Biochemist: The target is a DUF4143 domain-containing protein from Methanobrevibacter.

Target sequence: MGLLEKTHLIFHCEPYGGSAKRVKKSWKYYFATPGIRHALSRKVGNPLIGSDDYEGLLLENLIASNLFNLSNRQFSNFTIYYDANKKTNVDFLIQEESENIIPIEVGRGKKKKYQIEDAINRYDCDYGIVVANNTKTIERKENVIYMPPKTFSFL

Starting minibinder: GLMMITLDLIMAYADKNQMLEKGKAKKAKRFWKKAYKRLKKRFKAAGKANKDPDYQRRVKRAKKLLDSMDEESQEKFKKAEAQ

Modelled complex:
């Protein structure tokens, strides 16, 4: 994993609130782009290509890649975590220095509607973001903002 | 930073959409007019803060998103007024 990260083919996302020892064992890894993930999946003949679960993995990798690129280009203390809390279990938590956490859920309708709301409450967030392919318009419902992936890419 | 300005834009657009869905088109139009003016100023200031070419490209993209959202919003306001 260390060598692959140094070549920029993959990167990692750490859990929020983990210790240094457990953080390494708990790291999530993403390909640099979802295109790389898909190309490798095709090469090895991954039978799940075309399934909803596979499309969800590609979208999650897309969002992770966008966030990673933002953290490297923002010129600020901006960090990305995944949510290791099993009760909330949202895909990402982002934080700029000591400001409020922004929880991000990837996908709509495959997870309970309360996961993002539970994360907002648990981490005392001002709002949360849901990014999904089946979201056609930008909407706000209470403290949750729903957007398509293209809108998210403008961040 | 620039990301937070773009999030401000997205939230304002979402709030305007919510007002339209509740049938409050006049309120939505006034809200959006104020948000558009504020966000235009914020993106202008952001464009002056950093001259890096990649950063400038991102500011330009965000300004195009703002203008696209405004064009779409004006169409929706016209439809609501025509009913």
């Amino acid at each position: 994993m260390g060598l692959l990260e140094k070549t920029h083919l993959i990167f990692h996302c750490e859990p929020y609130g983990g210790s240094a020892k457990r953080v390494k064992k708990s790291w999530k890894y993403y390909f640099a782009t979802p295109g790389i993930r898909h190309a490798l999946s095709r090469k090895v003949g991954n039978p799940l290509i075309g399934s909803d679960d596979y499309e969800g993995l590609l979208l999650e990798n897309l969002i992770a890649s966008n966030l990673f690129n933002l953290s490297n280009r923002q010129f600020s203390n901006f960090t990305i975590y995944y949510d290791a809390n099993k009760k909330t279990n949202v895909d990402f938590l982002i934080q700029e220095e000591s400001e409020n956490i922004i929880p991000i859920e990837v996908g709509r309708g495959k997870k309970k509607k309360y996961q993002i709301e539970d994360a907002i409450n648990r981490y005392d967030c001002d709002y949360g973001i849901v990014v999904a392919n089946n979201t056609k318009t930008i909407e706000r419902k209470e403290n949750v903002i729903y957007m398509p992936p293209k809108t998210f890419s403008f961040l | 930073g620039l990301m937070m300005i773009t999030l401000d834009l997205i939230m304002a657009y979402a709030d305007k959409n919510q007002m339209l869905e509740k049938g409050k088109a006049k309120k939505a139009k006034r809200f959006w007019k104020k948000a558009y003016k504020r966000l235009k100023k914020r993106f202008k200031a952001a464009g002056k803060a950093n001259k890096d070419p990649d950063y400038q490209r991102r500011v330009k993209r965000a300004k195009k998103l703002l203008d696209s959202m405004d064009e779409e919003s004006q169409e929706k306001f016209k439809k609501a007024e025509a009913q």

Every structure and every effect on binding here is a computational prediction, not a measurement.

Tyr13, in the binder's helix 1, rests against target Ile138. True or false: Y13W would boost predicted affinity.

Structural biologist: False; predicted affinity falls sharply. The mutant has no reliable placement on the target, so its contacts are unknown. Tryptophan's larger ring may not fit beside Ile138.

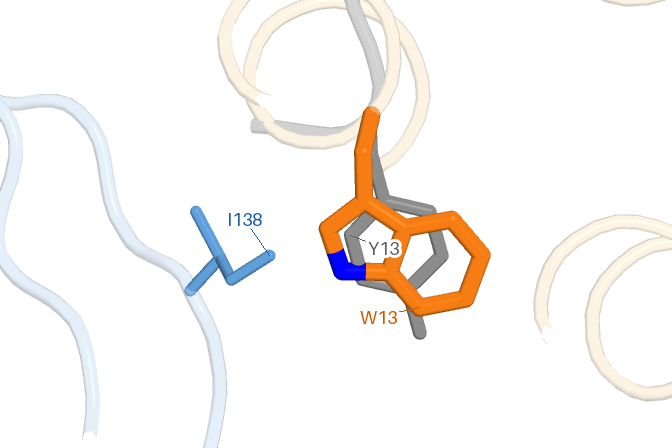
Y13W beside target Ile138, with the old side chain gray, the new one orange and the target's residues blue. In every panel, a dashed line is a polar contact in that particular model; the text counts only contacts that most of the models share.

Biochemist: Binder Leu65, in helix 3, touches target Phe154. How does L65M change modelled affinity?

Structural biologist: It probably lowers it, and the binding arrangement becomes uncertain. Methionine is also hydrophobic, but its flexible, unbranched chain may sit less snugly against the aromatic ring.

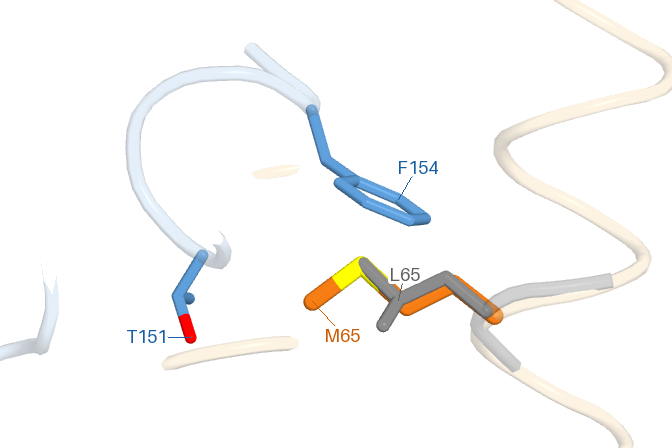
L65M with target Thr151 and Phe154.

Biochemist: Met3, in binder helix 1, nestles among target Leu70, Phe78, Ile94 and Leu155. Tell me whether M3V is expected to lose or gain affinity.

Structural biologist: It is expected to lose affinity, and no dependable complex emerges. Valine is probably too short to reach across this hydrophobic patch.

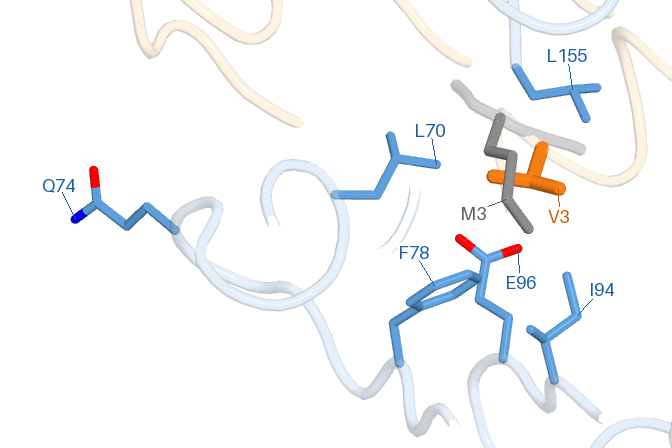
M3V amid target Leu70, Phe78, Ile94 and Leu155.

Biochemist: Its neighbour Met4 only grazes target Glu96 and Tyr127. What does M4W do to computed affinity?

Structural biologist: It lowers it in the prediction. The tryptophan hydrogen-bonds to target Glu96 and lies against both that residue and Ile102, so the added contacts don't explain the loss.

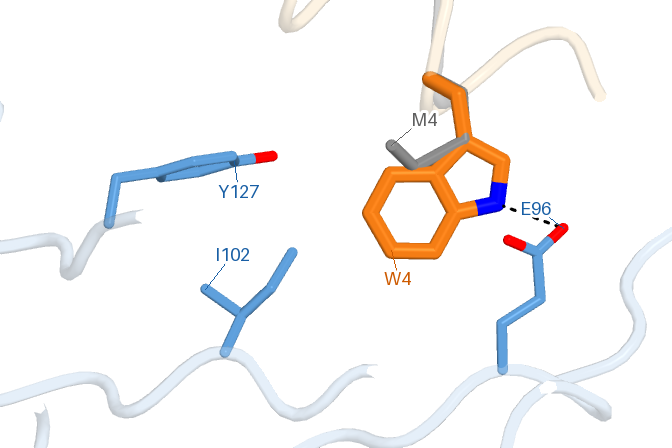
M4W near target Glu96, Ile102 and Tyr127.

Biochemist: Met11, in binder helix 1, contacts target Tyr127 and Ile145. Is M11V predicted to bind more tightly than the running best, still the starting design?

Structural biologist: Yes, it is predicted to bind far more tightly, and becomes the running best. Valine keeps both partners. Binder Ala14 gains contact with target Ile145, and binder Arg58 with target Arg73. Meanwhile, binder Ile10 loses target Leu155, and binder Arg57 no longer sits near the like-charged Arg73. A compact side chain may let the helix settle better.

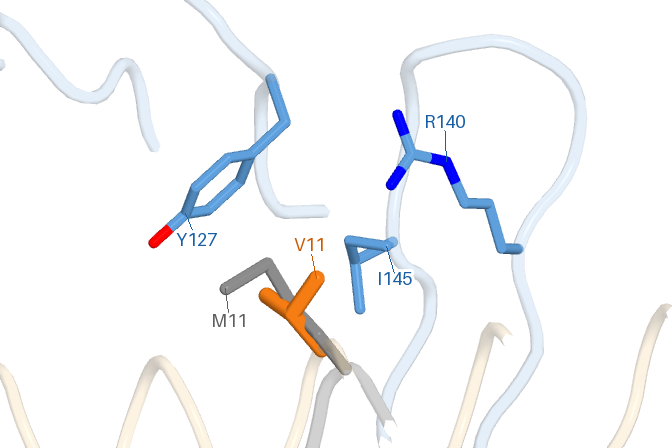
M11V with target Tyr127, Arg140 and Ile145.

Biochemist: With M11V carried forward, Arg61 in binder helix 3 hydrogen-bonds to the backbone of target Ser153. True or false: R61E would raise modelled affinity.

Structural biologist: False; modelled affinity drops steeply, and the binder's position is unresolved. Glutamate cannot donate a hydrogen bond to a backbone carbonyl as arginine can, which may account for it.

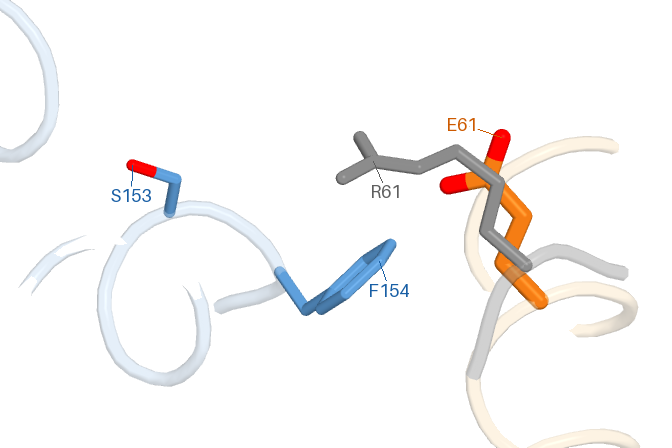
R61E beside target Ser153 and Phe154.

Biochemist: Asn50, in a binder loop, leans on target Phe75. How does N50I change predicted affinity?

Structural biologist: It probably lowers it a great deal, with no trustworthy bound structure to inspect. Asparagine adopts backbone shapes that branched isoleucine resists, so the loop may be strained.

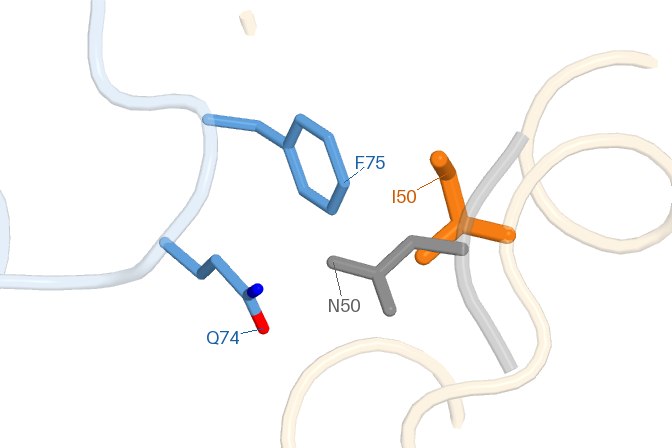
N50I laid onto the earlier design's pose, near target Gln74 and Phe75.

Biochemist: Ala14, in binder helix 1, sits against target Glu139, Arg140 and Ile145. Does the A14F mutant lose or gain computed affinity relative to the running best?

Structural biologist: It loses a lot of computed affinity and cannot be placed with confidence. The helix lies close to the target's strands here, probably leaving room for a methyl group but not a ring.

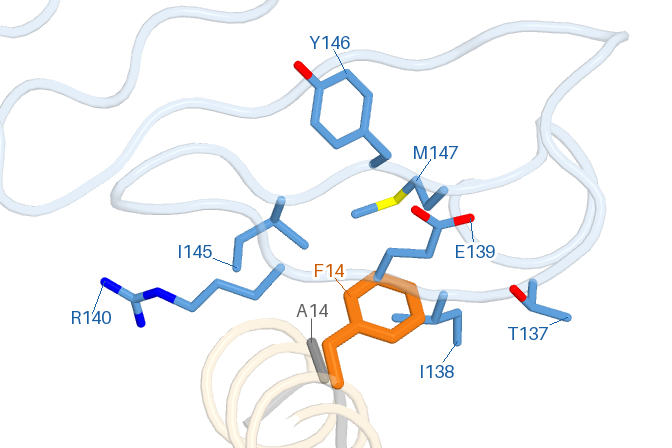
A14F overlaid on the earlier design's pose, with target Ile138, Glu139, Arg140 and Ile145.

Biochemist: Binder Leu7, on the same helix, touches target Leu155. What does L7F do to predicted affinity?

Structural biologist: Predicted affinity falls heavily, and the binding mode is unclear. Both side chains are hydrophobic, so the trouble is likely phenylalanine's bulk and flat, rigid shape.

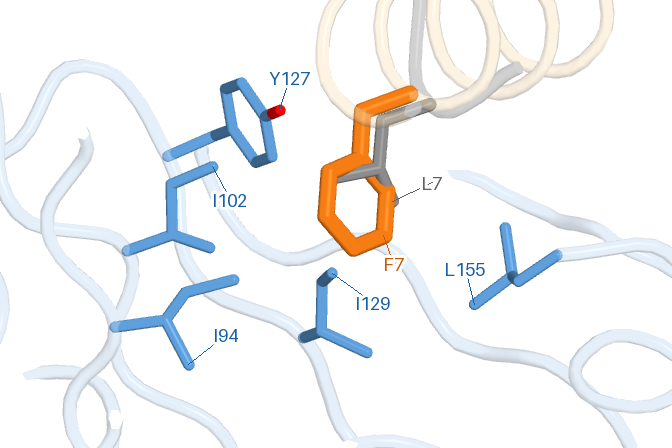
L7F among target Ile94, Ile102, Tyr127, Ile129 and Leu155.

Biochemist: Binder Met3 now contacts target Leu70, Phe78 and Ile94. Is M3L expected to bind more tightly than the running best?

Structural biologist: No, much less tightly in the prediction. Leucine keeps target Phe78 and picks up Leu155 but gives up Leu70 and Ile94, while binder Thr6 loses target Phe154. Together with M3V, this suggests the patch suits methionine's long, unbranched chain.

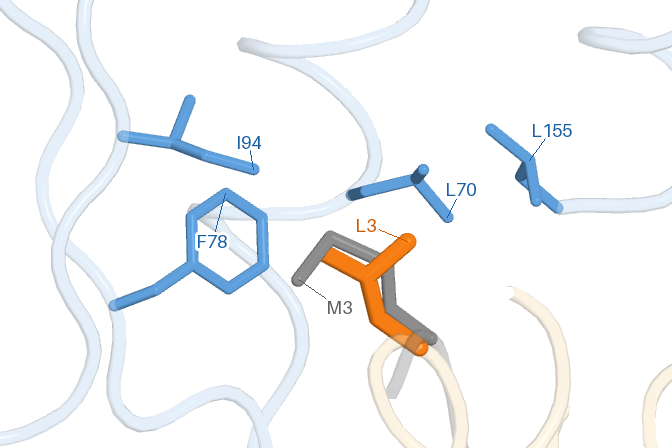
M3L with target Leu70, Phe78, Ile94 and Leu155.

Biochemist: Binder Leu65 still rests on target Phe154. True or false: L65K would boost computed affinity.

Structural biologist: False; computed affinity goes down. Lysine still touches Phe154, but brings a charge to a hydrophobic contact. Since methionine also fares worse, leucine's branched shape may matter too.

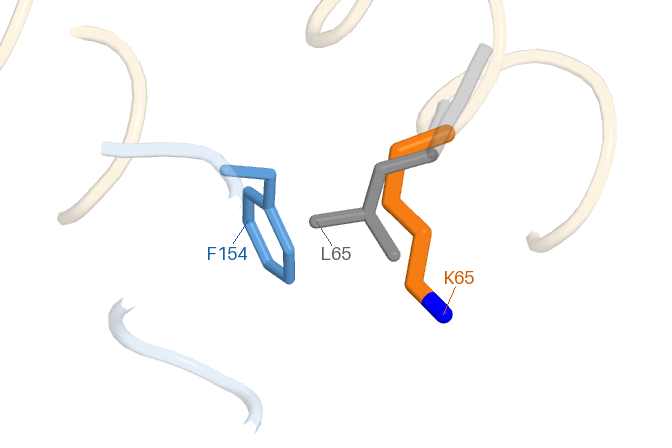
L65K beside target Phe154.

Biochemist: Arg58, in binder helix 3, lies against target Arg73, putting positive charges close together. How does R58L change modelled affinity?

Structural biologist: It probably lowers it greatly, and no convincing complex is predicted. Removing a like charge might seem helpful, but arginine's long reach may supply packing that outweighs the repulsion.

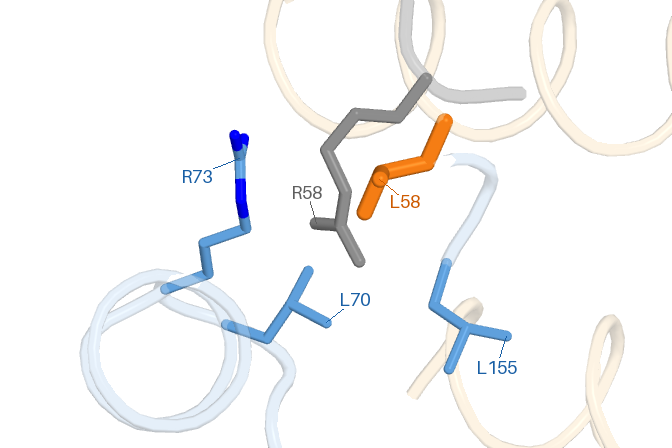
R58L near target Leu70, Arg73 and Leu155.

Biochemist: Back at binder Asn50, the loop residue touching target Phe75, tell me whether N50L loses or gains predicted affinity.

Structural biologist: It loses predicted affinity by a wide margin. Leucine still meets Phe75, but the binder shifts. Its Thr6 leaves target Phe154, and its Gln18 and Arg61 lose their hydrogen bonds to the backbones of target Arg140 and Ser153. Both hydrophobic replacements fare badly, so asparagine may help the loop position the helices.

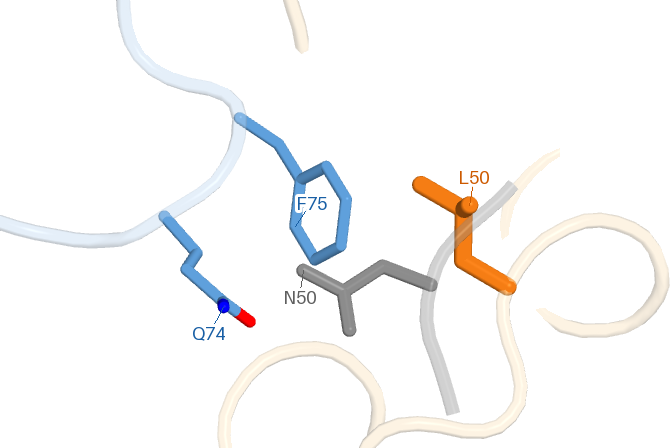
N50L with target Gln74 and Phe75.

Biochemist: Glu71, in binder helix 3, makes no lasting contact with the target. What does E71K do to computed affinity?

Structural biologist: It raises computed affinity, making M11V/E71K the running best. Lysine has no consistent target partner either, so contacts don't explain the gain. Altered overall charge or interactions within the binder are possibilities.

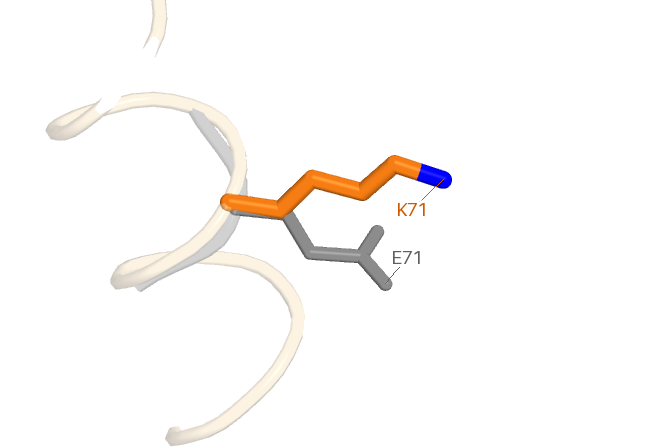
E71K, with no target residue close enough to be drawn.

Biochemist: In that design, binder Arg61 hydrogen-bonds to the backbone of target Ser153 and lies against Phe154. Is R61G predicted to bind more tightly?

Structural biologist: No, it is predicted to bind far less tightly. Glycine keeps neither contact. Binder Ala14 also loses target Ile138, and binder Gln18 its hydrogen bond to target Arg140. Binder Met4 and Arg58 newly touch target Glu96 and Leu70, respectively, without compensating. As with R61E, losing arginine's interactions is the likely cost, and glycine may also loosen the helix.

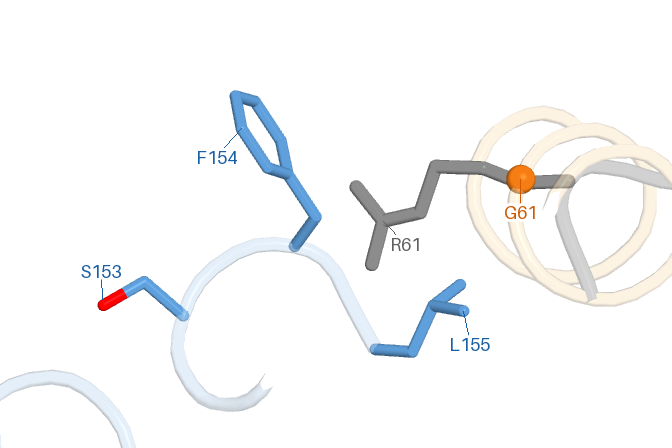
R61G beside target Ser153, Phe154 and Leu155.

Biochemist: Asp54, in binder helix 3, forms a salt bridge with target Arg73. True or false: D54E would improve modelled affinity.

Structural biologist: False; modelled affinity declines. Glutamate keeps the bridge and presses against target Arg73 and Phe75, while binder Arg58 trades its packing on Arg73 for Phe75. The extra methylene may disturb an arrangement that suits aspartate.

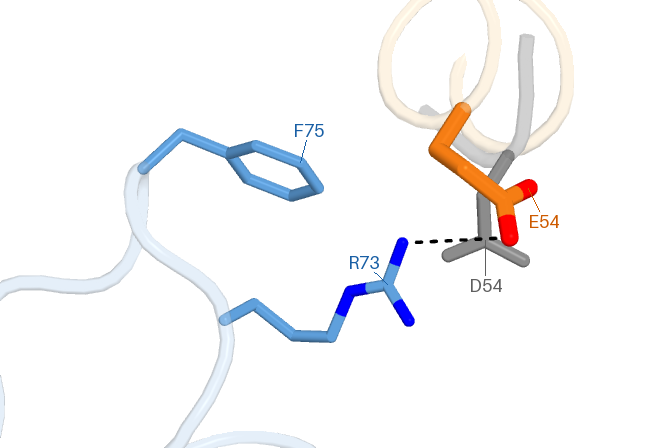
D54E with target Arg73 and Phe75.

Biochemist: In the running best, binder Arg58 still lies against the like-charged target Arg73. How does R58V change predicted affinity?

Structural biologist: It probably lowers it severely, leaving the bound geometry in doubt. Like leucine, valine is shorter than arginine and nonpolar, which suggests this position needs reach, polarity or both.

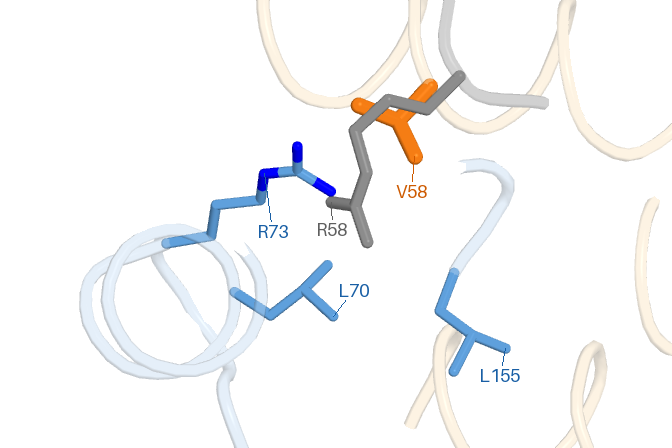
R58V near target Leu70, Arg73 and Leu155.

Biochemist: Which design comes out best overall?

Structural biologist: M11V/E71K, which has a confidently modelled interface and is predicted to bind far better than the start.

Its sequence: GLMMITLDLIVAYADKNQMLEKGKAKKAKRFWKKAYKRLKKRFKAAGKANKDPDYQRRVKRAKKLLDSMDKESQEKFKKAEAQ

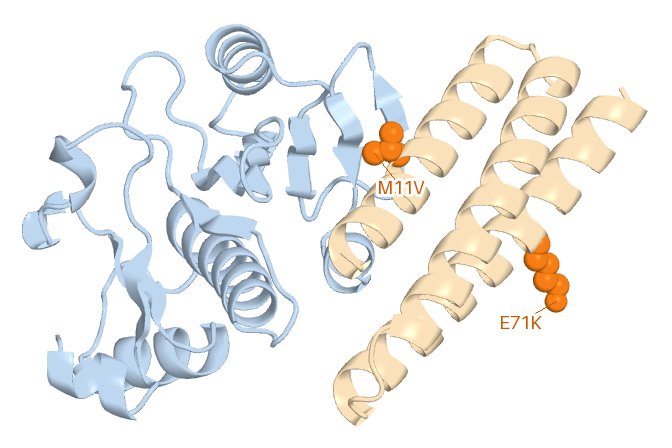
The whole final complex, with the target pale blue, the binder pale orange and the M11V/E71K side chains as orange spheres.

Biochemist: So what does this target want from a binder?

Structural biologist: The predictions favor closely fitted hydrophobic side chains along binder helix 1. That means flexible Met3 against target Leu70, Phe78, Ile94 and Leu155, Leu7 against target Leu155, compact Val11 against target Tyr127 and Ile145, small Ala14 beside the target's strands, and Tyr13 on target Ile138.

Binder Thr6 and Ile10 extend this packing, Asp15 forms a salt bridge with target Arg140, and binder Asn17 and Gln18 hydrogen-bond to the target's backbone, though no mutant tests those positions.

On helix 3, the predictions favor short, acidic Asp54 and long Arg58 at target Arg73, Arg61 as a donor to the backbone of target Ser153, and Leu65 on target Phe154. They also prefer the binder's polar Asn50 in the loop and Lys71 away from the interface.

They argue against larger aromatics at binder positions 4, 7, 13 and 14, branched replacements for Met3, aliphatic residues at 50 or 58, longer chains at 54 or 65, and giving up Arg61. Here they reward side chains that fit, and extra contacts alone are no guarantee of a better design.